Engineer: This site on a DUF4377 domain-containing protein from Salegentibacter combines an exposed strand edge, an acidic loop and a few aromatic rings. How does a 64-residue minibinder cover the rings while satisfying the polar groups beside them?

The target is: MKKILPVLISIFFVACSKDDDSKNIPITEENIVISQNEIYEYDLEFPGDEDGFSITRQAVNCEISKIEQDSITGNFIYTYKPEAGFTGTDTVEITHNAYSISRDEAYNVRIIRINIEARK

The starting binder is: MFTKEEIEILKERKEKLFELAGLNLTFQERGGKYAFIDEKNNKAWGQRNFKKKHKKKLKKILKQ

Predicted starting complex, target first:
Amino acid sequence: MKKILPVLISIFFVACSKDDDSKNIPITEENIVISQNEIYEYDLEFPGDEDGFSITRQAVNCEISKIEQDSITGNFIYTYKPEAGFTGTDTVEITHNAYSISRDEAYNVRIIRINIEARK
Amino acid sequence: MFTKEEIEILKERKEKLFELAGLNLTFQERGGKYAFIDEKNNKAWGQRNFKKKHKKKLKKILKQ
């Protein structure tokens, strides 16, 4: 007696739906802890010729939150100092921007998000 | 979002930075690298190399 089992062949249609996440910008997230009277520095390095950095989300609870050029290396440095007496979390985002010749448009290369916890 | 001025800087490269140097941007050289800094708006652009035609002009600006 022969038993012929039906083989169920699942035809898997992979719809070539391109993901629409093509504009996802890489995010580097840093979480740091500092004392409330400490100065924190993040080396942004150097962006390349004619590229730039912008603070695109500014810290709120700070005495200092800015981009400078390091006097020795010539790199760009982000500098943060909490407002006097502040404890808690502050956030800054710094965006590297460039221009695409092939697309004829400005674009963001990456975002650096820094979450700063200030403690006594 | 990019301002028209940012797009012009990014697209025009050195020529736009020369136009803006000493007006709305601080131009400086540190560690062998050049920077154009908009301190009011928390923006900075970098440049390492200039062609010969630009180097003389930039050295004159930097001596001010």
């Amino acid at each position: 007696m022969k038993k012929i089992l039906p083989v169920l062949i699942s035809i898997f249609f992979v719809a070539c739906s391109k993901d629409d996440d093509s504009k996802n910008i890489p995010i580097t997230e840093e979480n740091i802890v500092i004392s409330q009277n400490e100065i924190y520095e993040y080396d942004l390095e150097f962006p390349g010729d004619e590229d730039g950095f912008s603070i695109t989300r500014q810290a709120v609870n700070c005495e200092i939150s800015k981009i400078e050029q390091d006097s020795i290396t010539g790199n760009f440095i982000y500098t943060y100092k909490p407002e006097a007496g502040f404890t808690g979390t502050d956030t800054v985002e710094i965006t590297h921007n460039a221009y695409s010749i092939s697309r004829d448009e400005a674009y963001n290369v990456r975002i650096i998000r820094i979450n700063i916890e200030a403690r006594k | 979002m990019f301002t028209k001025e940012e797009i012009e800087i990014l697209k025009e490269r050195k020529e736009k930075l020369f136009e803006l140097a000493g007006l709305n941007l601080t131009f400086q050289e540190r560690g062998g690298k050049y920077a154009f800094i908009d301190e009011k708006n928390n923006k900075a652009w970098g440049q390492r190399n200039f062609k010969k035609k630009h180097k003389k002009k930039l050295k004159k600006i930097l001596k001010q």

Analyst: It lays its third strand against the target's backbone, with its other strands and second helix touching the surrounding surface. All structures and binding effects here are computed, with none measured experimentally. Each candidate is made from, and compared with, the best design so far, called the reference.

Engineer: Take K11→L, I37→S and Q47→H. Binder K11 rests on target Y99, I37 grazes target Q69, and Q47 hydrogen-bonds to target D49. Would this candidate bind more weakly or more strongly?

Analyst: More weakly, the prediction says. No reliable binding pose emerges, so the contacts cannot tell us which substitution is responsible.

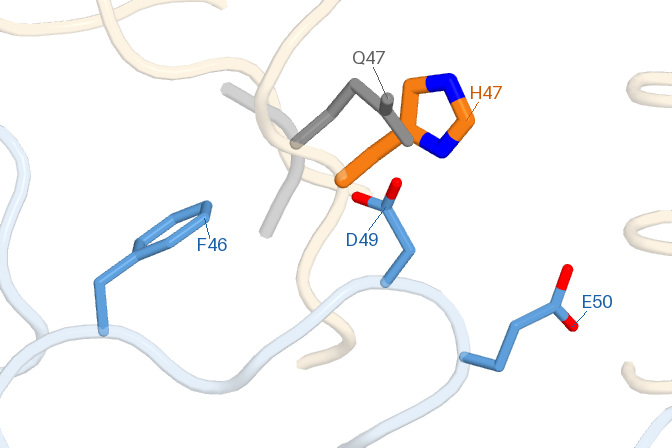
Binder Q47→H near target F46, D49 and E50, with the old side chain gray, the new one orange and target residues blue. Here and below, any dashes link polar atoms that lie close in one sampled model; a bond that most other predictions lack is treated as absent in the text.

Engineer: What about L10→W, A44→Y and G46→Y? Binder L10 has no lasting contact. A44 pairs backbones with target F53 and touches target F76, while G46 pairs with target E50 and D51. Is this a stronger binder?

Analyst: No, it is predicted to be far weaker, with no dependable pose. Two tyrosine rings may crowd a stretch where the backbones must approach closely.

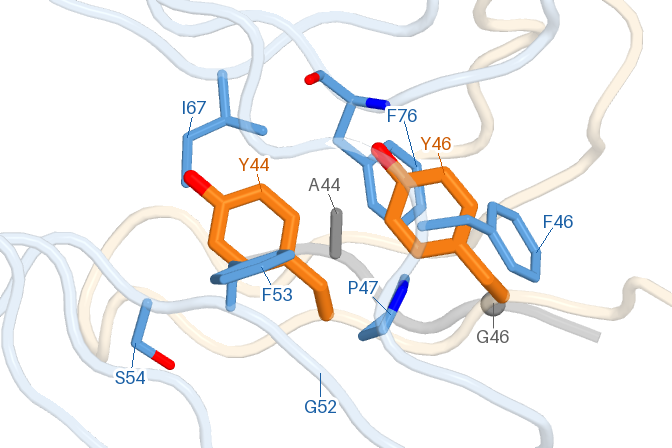
Binder G46→Y and A44→Y, overlaid on the earlier pose, near target F46, F53 and F76.

Engineer: Binder W45 lies against target G52, and Q47 bonds to target D49. Is there any benefit from W45→Y with Q47→G?

Analyst: No predicted benefit and no harm, so the reference stays. Binder Y45 keeps the G52 contact and hydrogen-bonds to target N97, while G47 only brushes target F46. Either the new bond offsets the lost one, or neither matters much.

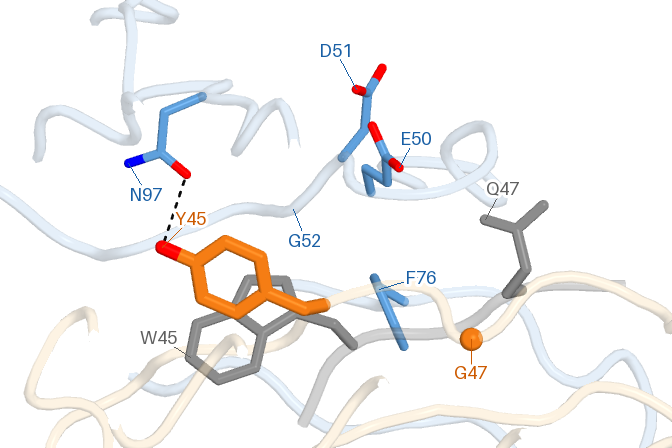
Binder W45→Y and Q47→G near target G52 and N97, with the old binder overlaid on the new pose.

Engineer: Binder G31 skims target residues S71 through G74, and Q47 again starts against target D49. Does G31→P with Q47→P favor binding or disfavor it?

Analyst: It strongly disfavors it in the prediction, leaving no credible pose. Proline restricts the backbone and lacks an amide hydrogen, so it could distort the binder's loop at 31, the start of its second helix, or both.

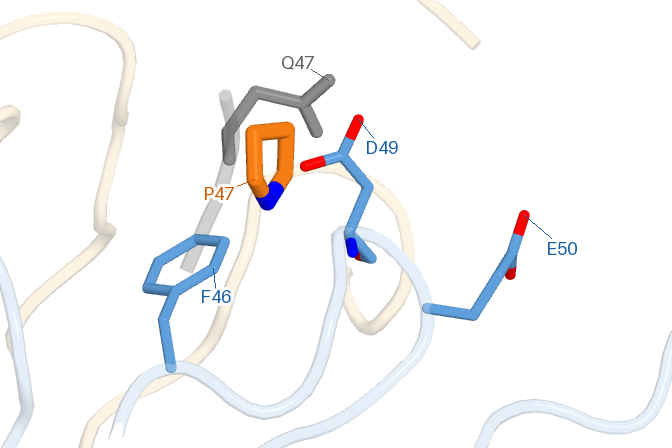
Binder Q47→P beside target F46, D49 and E50.

Engineer: Binder K33, on the second strand, touches target F46 and G74 and hydrogen-bonds to target Q69, T73 and N75. Binder R48 contacts target F46 and D49, and N49 grazes that aspartate. Suppose K33→G, R48→K and N49→L are introduced. What happens?

Analyst: Binding is expected to weaken sharply, and the pose is unresolved. Stripping away the well-connected lysine side chain is a plausible cause, though its effect is not isolated.

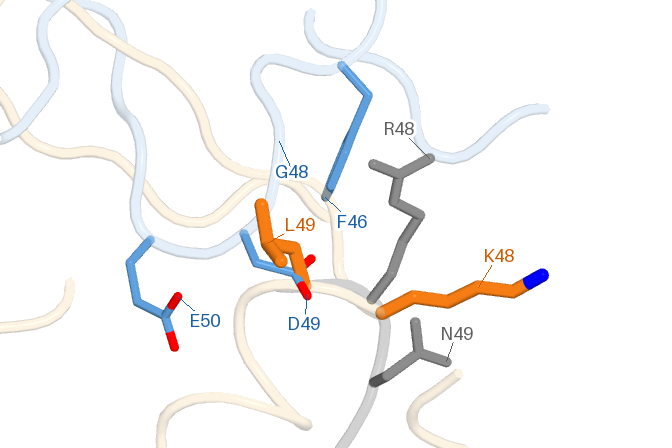
Binder N49→L and R48→K, overlaid on the earlier pose, near target F46, D49 and E50.

Engineer: Consider L10→Y, K33→H and A35→L. Binder L10 lacks a steady partner, K33 holds that same network, and A35 sits against target F76. Weaker or stronger?

Analyst: Much weaker, by prediction, with no convincing complex. Histidine may lack the reach of lysine, and leucine may overfill the space beside target F76.

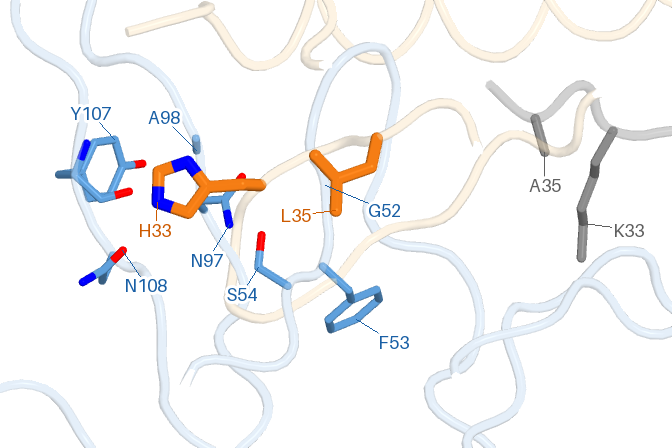
Binder K33→H and A35→L, overlaid on the earlier pose, with target G52, F53, S54 and N97.

Engineer: Binder F2 leans on target N97, G31 lightly meets the target loop around I72, and A44 faces target F53 and F76. Do F2→Y, G31→N and A44→N make a stronger binder?

Analyst: No, modeled binding is far weaker and the placement is uncertain. One possibility is that asparagine at 44 buries a polar amide against an aromatic surface with no hydrogen-bond partner.

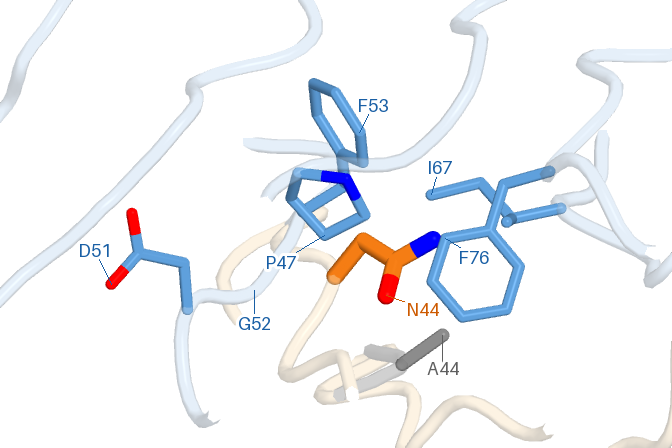
Binder A44→N, overlaid on the earlier pose, near target F53, I67 and F76.

Engineer: Is there any benefit from L10→E with K33→Q? Binder L10 makes no regular contact, whereas K33 reaches target F46, T73 and N75.

Analyst: None. The pair is a large predicted liability, without a trustworthy pose. Glutamine can hydrogen-bond, but is shorter than lysine and uncharged. Glutamate at 10 could also unsettle the binder's own fold, so position 33 cannot take all the blame.

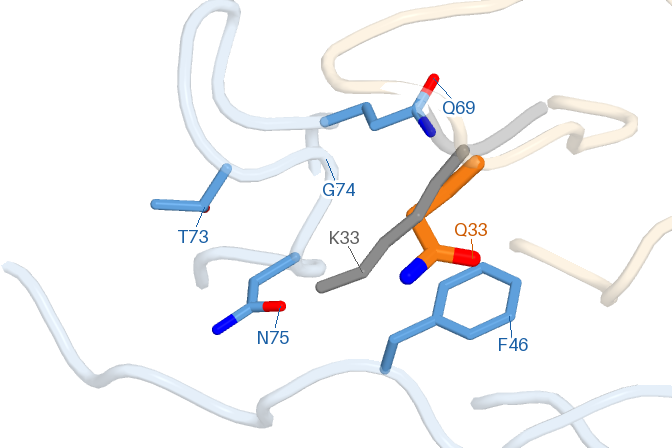
Binder K33→Q among target F46, Q69, T73, G74 and N75.

Engineer: Now F2→I, N42→W and G46→Y. Binder F2 touches target N97, N42 pairs backbones with target I55, and G46 does so with target E50 and D51. Does the combination favor binding?

Analyst: It heavily disfavors computed binding, and no clear pose results. Large rings at both ends of the paired stretch may prevent the strands from meeting. Tyrosine at 46 has now appeared in two poor candidates, always with other substitutions.

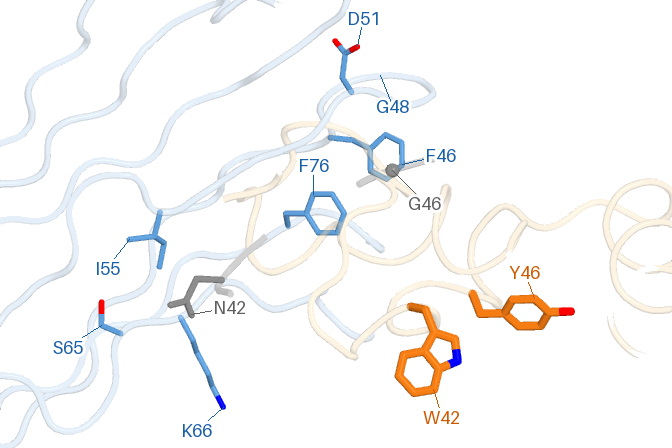
Binder G46→Y and N42→W, overlaid on the earlier pose, near target F46, D51 and I55.

Engineer: Suppose the substitutions are F2→S, R30→P and G46→E. Binder F2 and G46 have those same contacts, while R30 lies along target Q69, D70 and S71 and bonds to the Q69 backbone. What happens to binding?

Analyst: It is predicted to fall steeply, with no settled pose. Proline could disrupt the binder's first strand, and glutamate would bring negative charge close to target D49, E50 and D51.

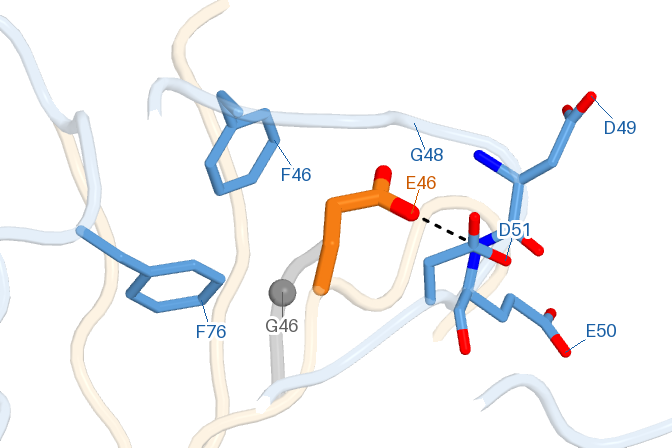
Binder G46→E near target F46, D49, E50 and D51.

Engineer: On the third strand, binder A44 meets target F53 and F76, and W45 covers target G52. Would A44→V with W45→M bind more weakly or more strongly?

Analyst: More strongly, according to the prediction, and this becomes the reference. Binder V44 keeps the backbone bond and nestles against target F53, I67 and F76, while M45 makes only glancing contacts. Elsewhere, binder N49 gains a bond to the target E50 backbone, and binder K52 meets target Y99. Valine's compact, strand-friendly shape may help, but the gain belongs to the pair.

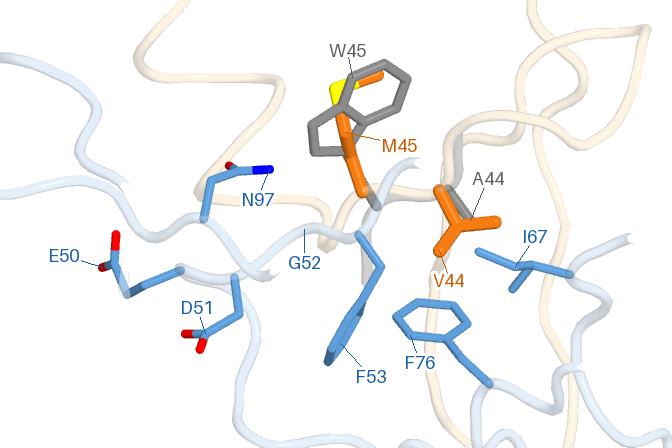
Binder A44→V and W45→M beside target G52, F53, I67 and F76.

Engineer: From there, take R30→Y, V44→A and N49→S. Binder R30 bonds to the target Q69 backbone, V44 occupies that hydrophobic patch, and N49 hydrogen-bonds to target D49, E50 and N97. Is this stronger?

Analyst: No, it is expected to bind about as well, so the reference holds. Binder Y30 preserves the packing without the hydrogen bond, and A44 retains its backbone pairing and target F76. Binder S49 still pairs with target D49 but loses the bonds to E50 and N97. These thinner contacts don't explain the unchanged result.

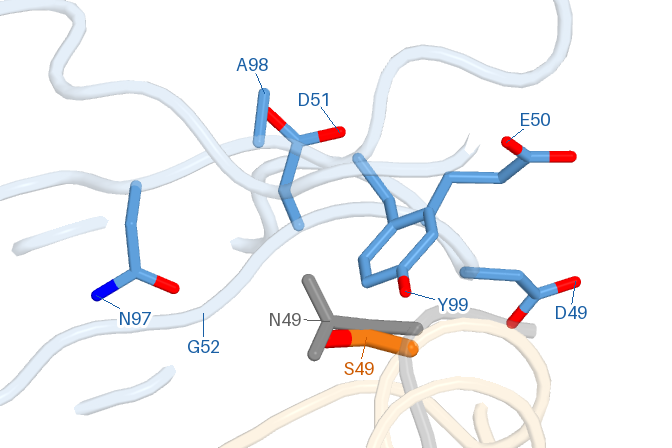
Binder N49→S near target D49, E50, D51 and N97.

Engineer: Binder Q28 and R30 both hydrogen-bond to target Q69, and K43 rests on target S54. Any benefit from Q28→V, R30→F and K43→V?

Analyst: None. They are a severe liability in the prediction, and the binder finds no reliable position. Losing both bonds to target Q69 may matter, as may making three polar positions greasy. The R30 bond alone is an unlikely explanation, since the tyrosine candidate manages without it.

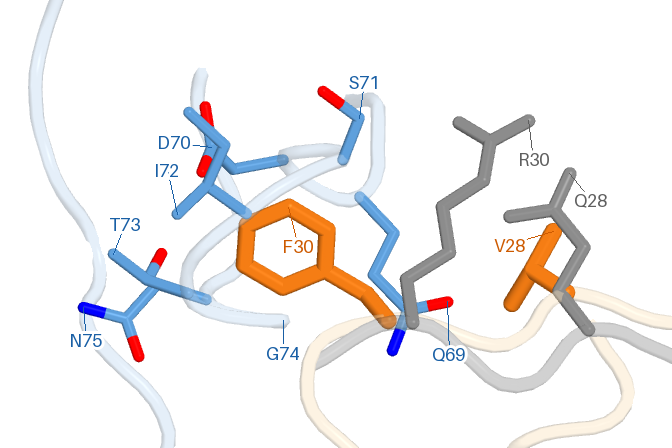
Binder R30→F and Q28→V, overlaid on the earlier pose, near target Q69, D70 and S71.

Engineer: What of V44→A, R48→N and L58→I? Binder V44 touches target F53, I67 and F76. R48 now pairs backbones with target D49 and forms a salt bridge with target E50, while L58 has no persistent contact. Is binding favored or disfavored?

Analyst: Favored, as modeled, and all three carry into the new reference. Binder N48 keeps the backbone bond and replaces the salt bridge with a hydrogen bond to target E50. A44 packs only against target F76, and I58 stays off the interface. Binder N42 gains a bond to target Q58, and binder K55 a salt bridge to target D104. The shorter asparagine may let the helix seat differently, though no candidate isolates it.

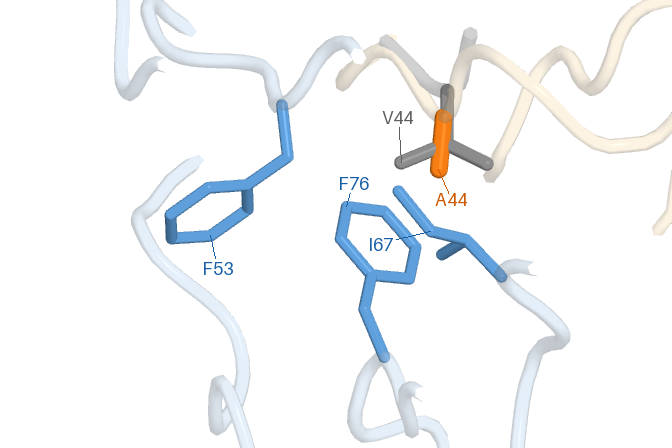
Binder V44→A beside target F53, I67 and F76.

Engineer: In this reference, binder N41 touches target K66 and bonds to the target I67 backbone. Q47 lies on target D49, and N48 bonds to target D49 and E50. Suppose N41→W, Q47→K and N48→F go in. What follows?

Analyst: Predicted binding drops greatly, with no firm pose. Both asparagines give way to bulky rings that probably cannot reproduce their hydrogen bonds. A lysine near the acidic loop is apparently not enough to compensate.

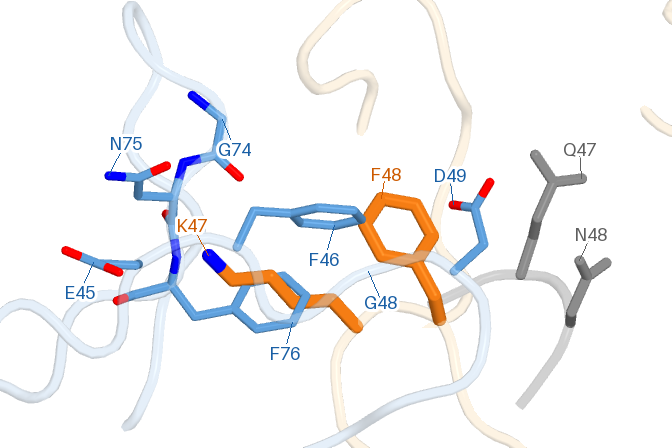
Binder N48→F and Q47→K, overlaid on the earlier pose, near target F46, G48 and D49.

Engineer: Binder K33 lies against target F46 and G74 and bonds to target Q69 and T73, while A44 meets target F53 and F76. Would K33→R with A44→L be weaker or stronger?

Analyst: Far weaker is the prediction, and no dependable complex forms. Charge and hydrophobicity are conserved, which points toward shape: arginine's broad tip, leucine's extra reach, or both may fit poorly.

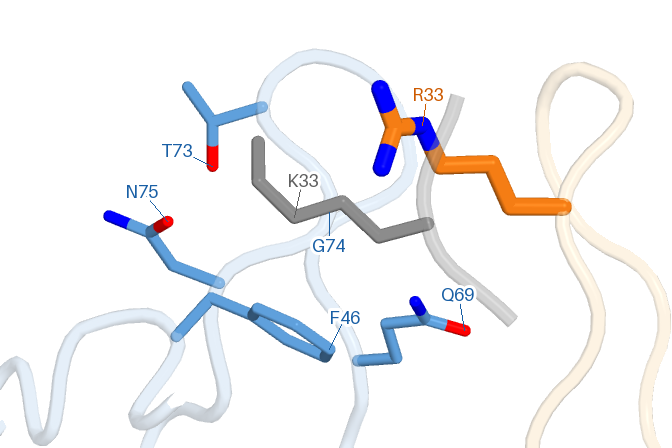
Binder K33→R, overlaid on the earlier pose, among target F46, Q69, T73 and G74.

Engineer: Consider I37→Q, A44→D and N49→T. Binder I37 skims target I67, E68 and Q69, A44 sits on target F76, and N49 bonds to target D49, E50 and N97. Is this a stronger binder?

Analyst: No, it is computed to be much weaker, with its pose undetermined. Burying aspartate against hydrophobic residues would be costly, and branched threonine may suit the helix and its polar partners poorly.

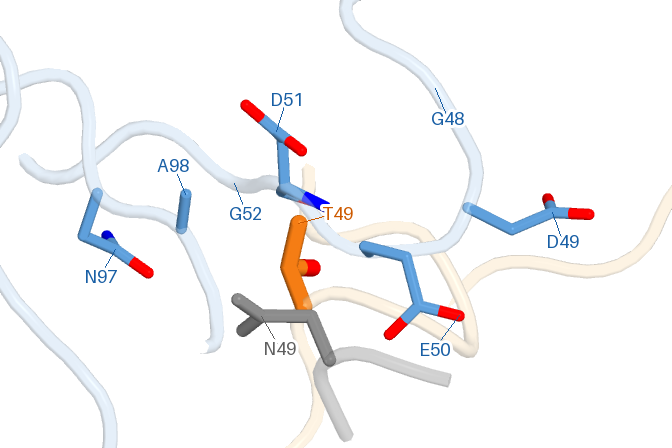
Binder N49→T, overlaid on the earlier pose, near target D49, E50 and N97.

Engineer: Binder M45 brushes target D51, G52 and F76, G46 pairs backbones with target D51, and K57 has no steady contact. Any benefit from M45→W, G46→A and K57→V?

Analyst: Yes, a predicted benefit, and all three are kept. Binder A46 preserves the backbone bond and adds packing against target F46 and D49. W45 touches only lightly, and V57 has no lasting contact. Binder A35 gains contact with target Q69, and binder E39 forms a salt bridge with target K66. In exchange, binder Q28 loses its bond to target Q69, R30 leaves target D70, and N41 leaves target K66. A methyl at 46 plausibly fills space that suits neither tyrosine nor glutamate, although the other substitutions may contribute.

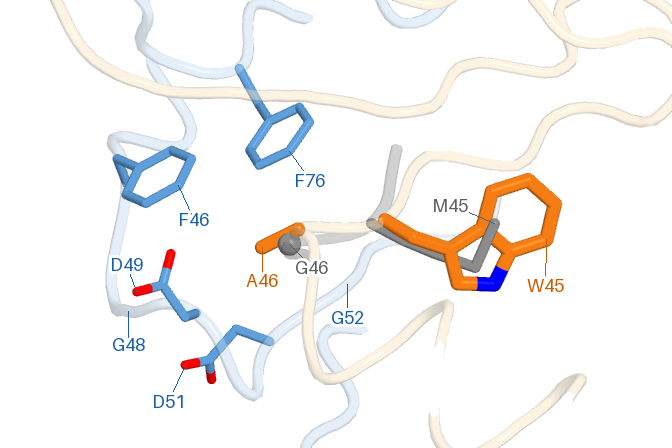
Binder G46→A and M45→W near target F46, D49, D51 and F76.

Engineer: Which design ranks highest overall?

Analyst: That one, with predicted binding far better than the start and a confidently modeled interface. Its net substitutions are G46→A, R48→N, K57→V and L58→I.

Its sequence is: MFTKEEIEILKERKEKLFELAGLNLTFQERGGKYAFIDEKNNKAWAQNNFKKKHKKVIKKILKQ

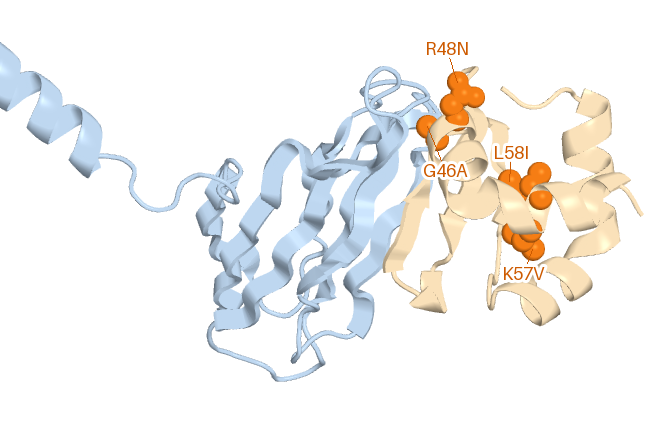
The whole final complex, with the target pale blue, the binder pale orange and side chains that differ from the start as orange spheres.

Engineer: So what does this target want from a binder?

Analyst: The predictions favor backbone pairing from binder positions 42, 44 and 46 to target I55, F53 and D51. Small nonpolar side chains suit the positions facing the target's rings: alanine at 35, alanine or valine at 44, and alanine at 46, where glycine also fits.

Around that core, they favor binder lysine 33 reaching across target F46 toward T73 and N75, and asparagines at 48 and 49 bonding to the acidic loop, with serine tolerated at 49. At the edges, binder Q28 and R30 meet target Q69, E39 pairs with target K66, K52 rests on target Y99, and K53 bonds to target N97. Binder position 45 accepts tryptophan, tyrosine or methionine.

They argue against replacing binder K33, putting polar residues or anything larger than valine at 44, placing a ring or an acid at 46, and introducing proline along the interface. Because every candidate combines substitutions, these preferences are inferences, firmest where different combinations agree.